# Side-chain preferences of a minibinder against a cyclophilin-like domain

The target is a cyclophilin-like domain-containing protein from Propionibacteriales. Its binding site combines strand and loop residues with a small helical patch, presenting both aromatic and charged side chains to a 67-residue helical minibinder. All structures and binding effects described here are computed rather than measured.

Target sequence: MTSRWTGRLRPTRHLTVAVPAILLAACAQGPAGTQPIATEESGSPVPATPTTLQPSTSQPSTEDGDPVTTIRITIDDQVLTAQLANNPTAEDLAAQLPLNLSIRDFNRLEKVAKLPRPLTMEGVPAGDDPQINDLGYYAPSGDLVFYYGDVGYFDGIVRIGRFSAQDMGLIERQPDGRQIRIERG

Starting binder sequence: MNLTDEELEAELRALLAKYAEEFGLPINPDIPEQATAVLAAMPSDNPDYWRLIYLYREWEQRERAKQ

Folding the sequences together gives this model.
Amino acid sequence: MTSRWTGRLRPTRHLTVAVPAILLAACAQGPAGTQPIATEESGSPVPATPTTLQPSTSQPSTEDGDPVTTIRITIDDQVLTAQLANNPTAEDLAAQLPLNLSIRDFNRLEKVAKLPRPLTMEGVPAGDDPQINDLGYYAPSGDLVFYYGDVGYFDGIVRIGRFSAQDMGLIERQPDGRQIRIERG
Amino acid sequence: MNLTDEELEAELRALLAKYAEEFGLPINPDIPEQATAVLAAMPSDNPDYWRLIYLYREWEQRERAKQ
């Protein structure tokens, strides 16, 4: 009667095929190089009358509110940095910052801290196999996770950032109950 | 850990049912959905919080290995 457990036919498989982070990084490659001499004469950005509103090489054109790409974690007097992944779950974490959280060890593979609210799972894979030094999110419990050991694949894990090995080592040594402050970097 | 698969699932279901009732959540026989709902409502200083996460992750690993 309870075929659900044997089915593995979760309806989510149909929608959330692993969509890796969207890399709009846009790397419009190309524009960079004008170290040369630019007597290209188009120094004035156009003849005052903008006949062409193309956002081509002007990467810096009005990017107020650029996405958060790093976070900073303060533990006592030490500051650590993670690079955030480019996915909606990592953006949702950044939108809640700053946070003060208490971390503790779990299973001697990870440090965990419960978030004050869940992060979105839209636009990310249903599960993942995190690497050592990743920052992650575990959706079933709503935890932010610092992976210092190899935990394997679980549904509900999203990889949302990464630390240097040195910074993760400092996190690994913290006692249970250590308070941390997390801010946009 | 020396729980059989049946003992593991029985303890997992018992804890999920206990806390679903305590938190006023609907009973859902789908373990992943019920675990998510219960854990989201449970404070992390509840003495069963980490036990429940352990049982659920172990259950998932064993279910995957049966494929």

Each variant is built on, and compared with, the best design so far, termed the baseline. Mutations always refer to the binder.

## Helix 2, the middle of helix 3 and the loops

T36Y replaces a small helix 2 residue that rests against target Pro140. In the prediction, this mutant looks like a large step backward. No reliable bound arrangement emerges, perhaps because the aromatic ring needs more room than threonine leaves.

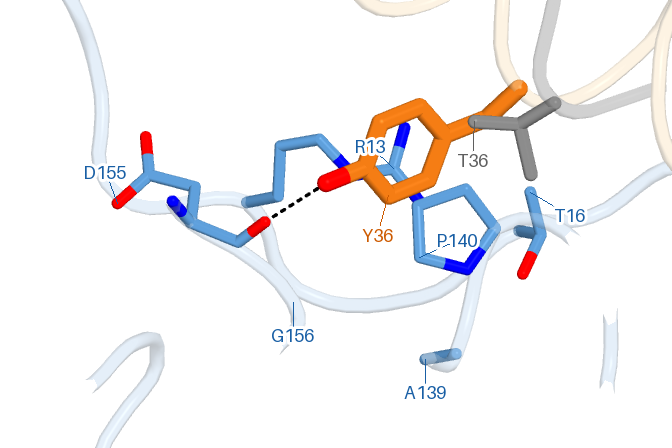
T36Y near target Pro140, Asp155 and Gly156, with the old side chain gray, the new one orange and target residues blue. In every panel, a dashed line is a polar contact in that particular model; the text counts only contacts that most of the models share.

R57Y alters a helix 3 arginine that forms a salt bridge with target Glu110 and lies against Phe106, Tyr138 and Phe154. Set against the baseline, the variant is predicted to be a far weaker binder. Its placement is uncertain, but tyrosine cannot supply the positive charge that complements Glu110.

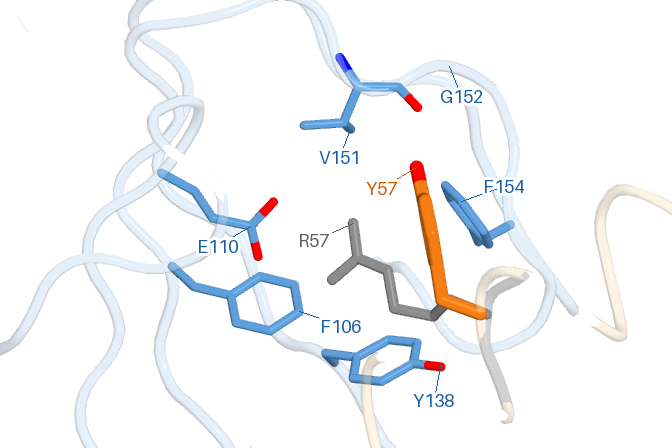
R57Y superposed on the baseline complex, with target Phe106, Glu110, Tyr138 and Phe154.

I31T+M42Y changes two loop residues: Ile31 has no persistent target contact, and Met42 only grazes target Lys114. This form is modelled as gripping the target much less tightly. It has no dependable docked position, and the original contacts neither explain the loss nor single out either mutation.

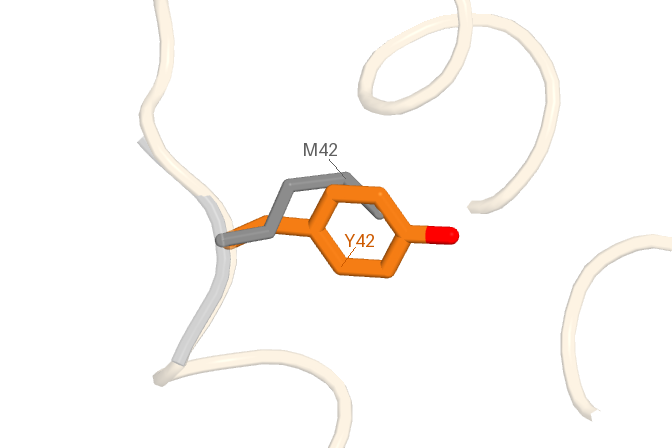
M42Y superposed on the baseline complex, with no target residue near enough to draw.

## Helix 3 along Phe154 and Lys114

Q61K replaces a glutamine lying against target Phe154. Following this mutation, the binder is predicted to bind more strongly, and it becomes the baseline. Lysine keeps the Phe154 contact while the binder shifts, and its Arg64 gains a hydrogen bond to the backbone of target Tyr153. The benefit may come from this reseating of the helix.

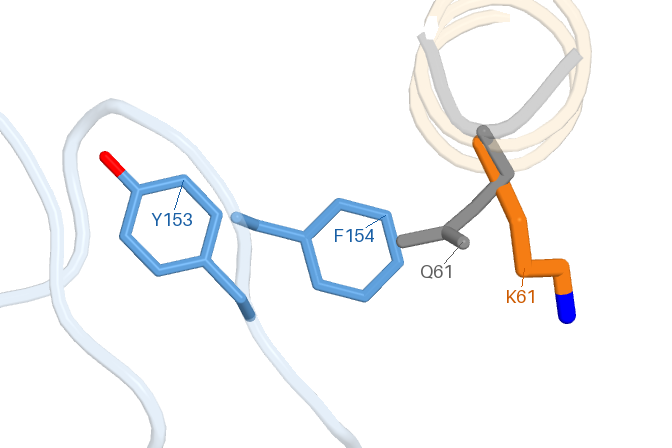
Q61K beside target Tyr153 and Phe154.

Y49H changes a tyrosine that lies against target Lys114 and hydrogen-bonds to Lys114, Asp143 and the Ser141 backbone. Against the baseline, the variant loses on predicted affinity. Histidine only brushes these residues, probably because it is too short to reproduce the bonds. The binder shifts and gains contacts with target Trp5, but loses those from its Tyr56 to Pro140 and its Arg64 to the Tyr153 backbone.

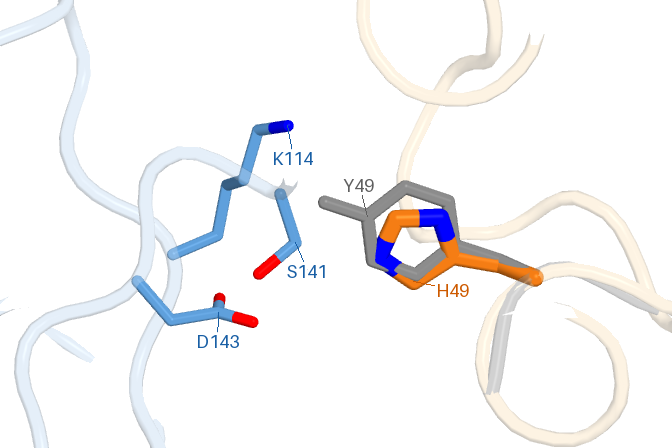
Y49H with target Lys114, Ser141 and Asp143.

E60G removes a side chain from a position that contacts target Phe154 and Asp155 and hydrogen-bonds to the Asp155 backbone, despite the neighboring like charges. Computationally, the mutant looks like a major setback. Glycine makes no lasting contact, the binder moves, and its Tyr54 leaves target Phe106. The lost interactions and glycine's poor helix propensity probably outweigh any relief of repulsion.

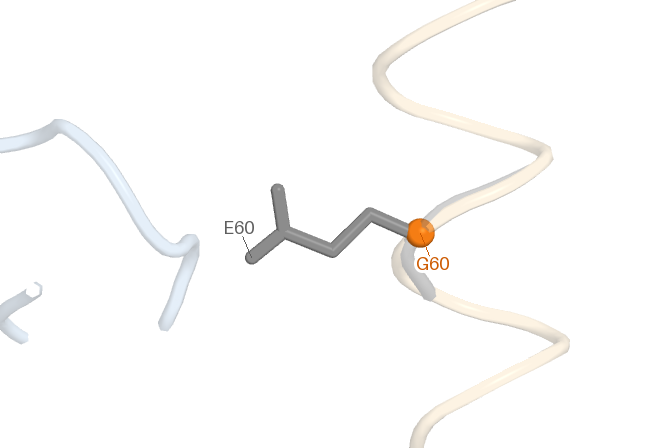
E60G, with no target residue near enough to draw.

Y49H+Y56I removes both the Tyr49 hydrogen bonds and the ring of Tyr56, which rests on target Pro140. Relative to the baseline, this variant is a far weaker binder in the model. His49 merely skims target Ser141, Ile56 has no stable partner, and binder Leu39 loses its Ser141 contact and backbone hydrogen bond to Lys114. Since Y49H alone costs less, Y56I appears to add a penalty in this background.

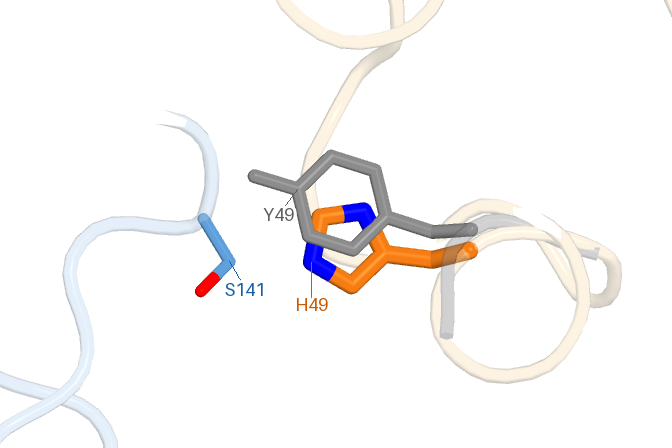
Y49H in the Y49H+Y56I variant, beside target Ser141.

Y49H+W50D pairs the same histidine with replacement of Trp50, which lies across target Arg104, Phe106 and Val112. This form is predicted to grip the target more tightly, and both mutations enter the baseline. Asp50 forms a salt bridge with Arg104 and still touches Phe106, while His49 remains marginal. As the binder shifts, its Tyr54 moves from Phe106 to Asn107, and its Leu39 disengages from Lys114 and Ser141. Because Y49H alone is unfavorable, the gain points to Asp50 and its charge pairing, although W50D is not examined alone.

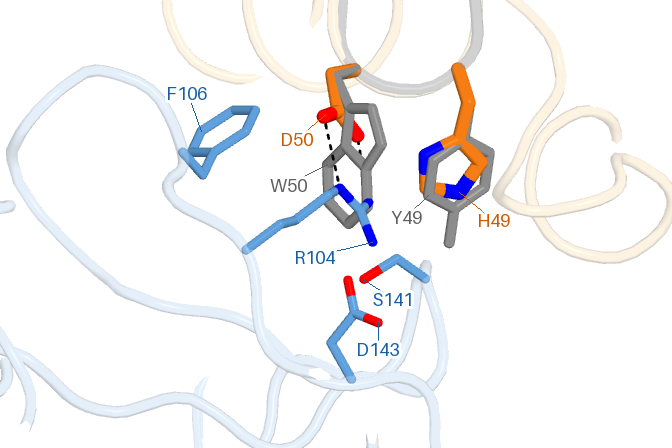
Y49H+W50D with target Arg104, Phe106, Ser141 and Asp143.

## The Pro140 patch and the Phe154 face

T36Y is now introduced into this baseline, where Thr36 still meets target Pro140. Following the mutation, the binder is expected to bind much more weakly. Tyrosine does contact Pro140, so the contacts alone do not explain the result, though both backgrounds are consistent with limited room here.

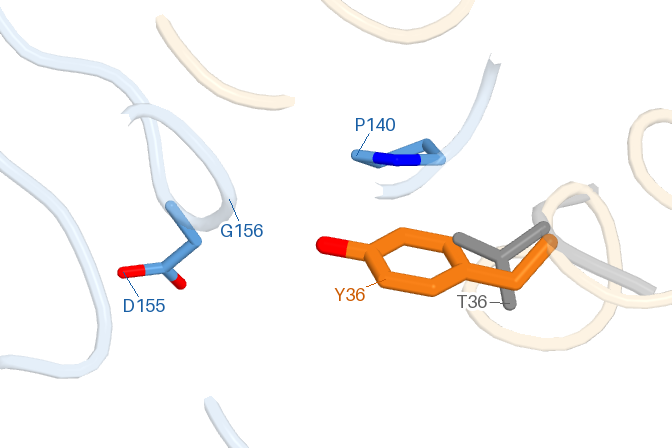
T36Y with target Pro140, Asp155 and Gly156.

L39S changes the other helix 2 residue resting on target Pro140. Against the baseline, the variant loses heavily on computed affinity. Serine hydrogen-bonds to the Pro140 backbone, and binder Ile53 gains contact with target Tyr138. An exposed hydrogen bond, for which water competes, is probably a poor exchange for leucine's nonpolar cover of the proline ring.

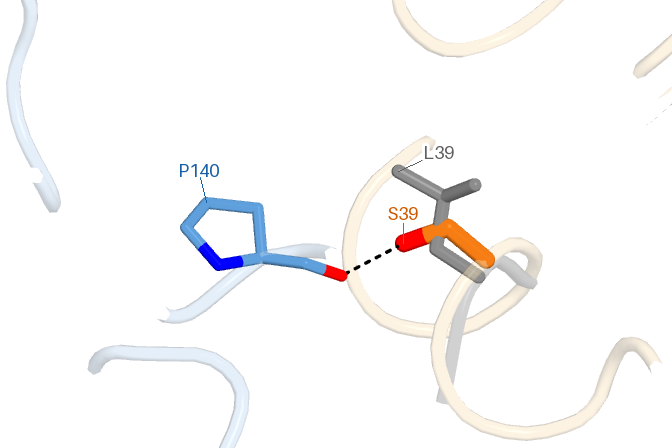
L39S beside target Pro140.

K61P replaces a lysine that by now only lightly meets target Phe154. The modelled mutant looks like a large step backward. Proline sits against Phe154 in a shifted complex, but it lacks a backbone amide hydrogen and likely distorts helix 3.

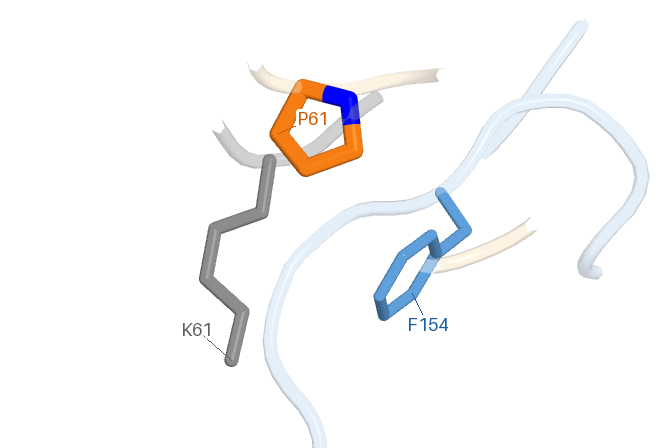
K61P beside target Phe154.

R57Y is revisited with Arg57 still paired to target Glu110 and flanked by Tyr138 and Phe154. Compared with the baseline, the variant is predicted to be a far weaker binder. Again no trustworthy complex results, supporting the inference that this site needs a long, positively charged side chain.

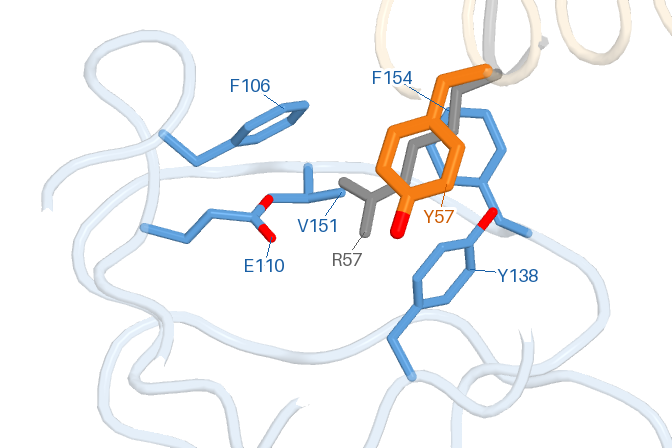
R57Y superposed on the baseline complex, with target Glu110, Tyr138 and Phe154.

## Phe106, Asn107 and the periphery

Y54E replaces a helix 3 tyrosine that contacts target Asn107. This form is modelled as gripping the target about as tightly, and the baseline is retained. Glutamate lies against Phe106 instead, while binder Ile53 loses target Ser141. The exchange of contacts seems roughly even.

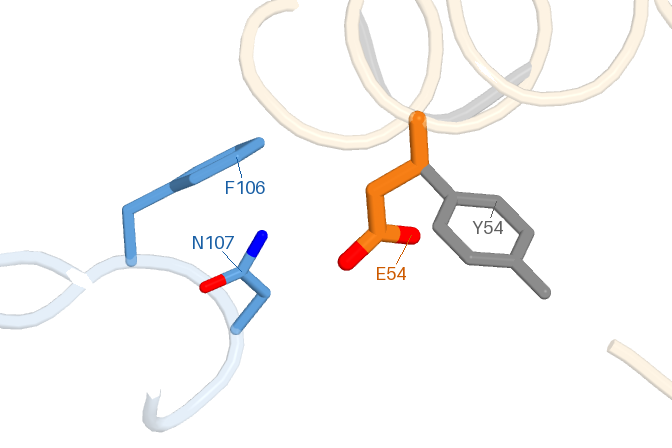
Y54E with target Phe106 and Asn107.

Y54L substitutes leucine for the same tyrosine beside target Asn107. Following this mutation, the binder is predicted to bind more strongly, and it becomes the baseline. Leucine contacts both Phe106 and Asn107, and binder Ile53 trades target Ser141 for Tyr138. A compact nonpolar side chain plausibly fits here better than either the larger ring or a carboxylate.

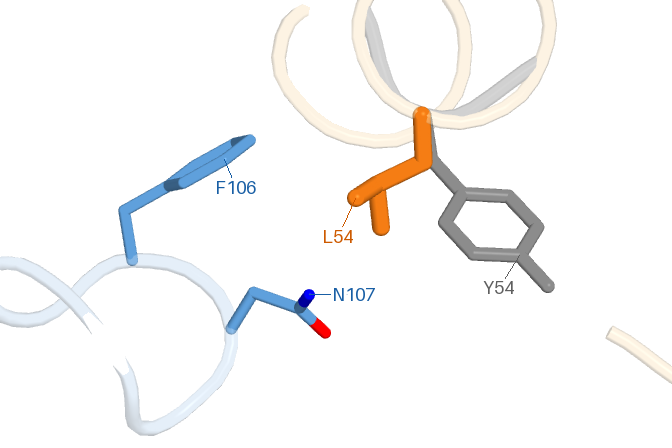
Y54L with target Phe106 and Asn107.

I27Y+R51Y changes a loop residue and a helix 3 residue, neither in regular contact with the target. Against the baseline, the variant loses on predicted affinity. Tyr27 grazes target Leu9, Tyr51 remains unengaged, and in the shifted complex binder Ala40 forms a backbone hydrogen bond with Pro140. These contacts do not account for the loss, which cannot be assigned to either mutation.

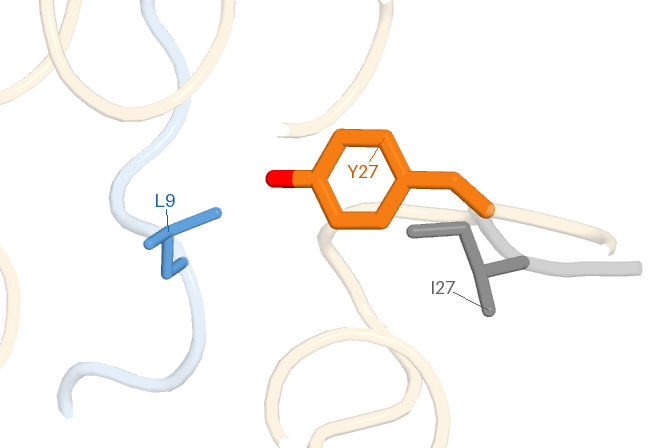
I27Y in the I27Y+R51Y variant, beside target Leu9.

## The resulting interface

The best design carries Y49H+W50D+Y54L+Q61K. It is predicted to bind far better than the starting design, with a confidently modelled interface.

Final binder sequence: MNLTDEELEAELRALLAKYAEEFGLPINPDIPEQATAVLAAMPSDNPDHDRLILLYREWEKRERAKQ

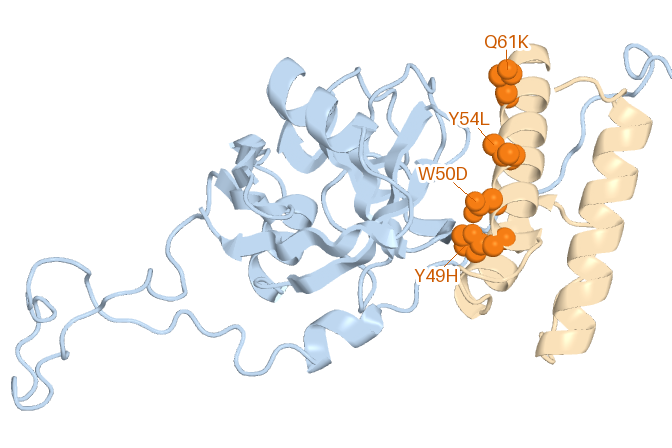
The final complex, with the target pale blue, the binder pale orange and side chains that differ from the start as orange spheres.

The predictions favor a binder whose helix 3 lays nonpolar side chains against the target's aromatic residues and matches the charges beside them. Binder Ile53 and Leu54 cover Phe106, with Ile53 also reaching Tyr138. Asp50 complements target Arg104, Arg57 pairs with Glu110, and Glu60 hydrogen-bonds to the Asp155 backbone. Lysine is preferred at position 61, near Phe154. On helix 2, target Pro140 is best served by a small residue at 36 and a hydrophobic one at 39.

The same predictions argue against tyrosine at 36 or 57, serine at 39, and glycine at 60 or proline at 61 within the binding helix. They support histidine at 49 only in the company of Asp50.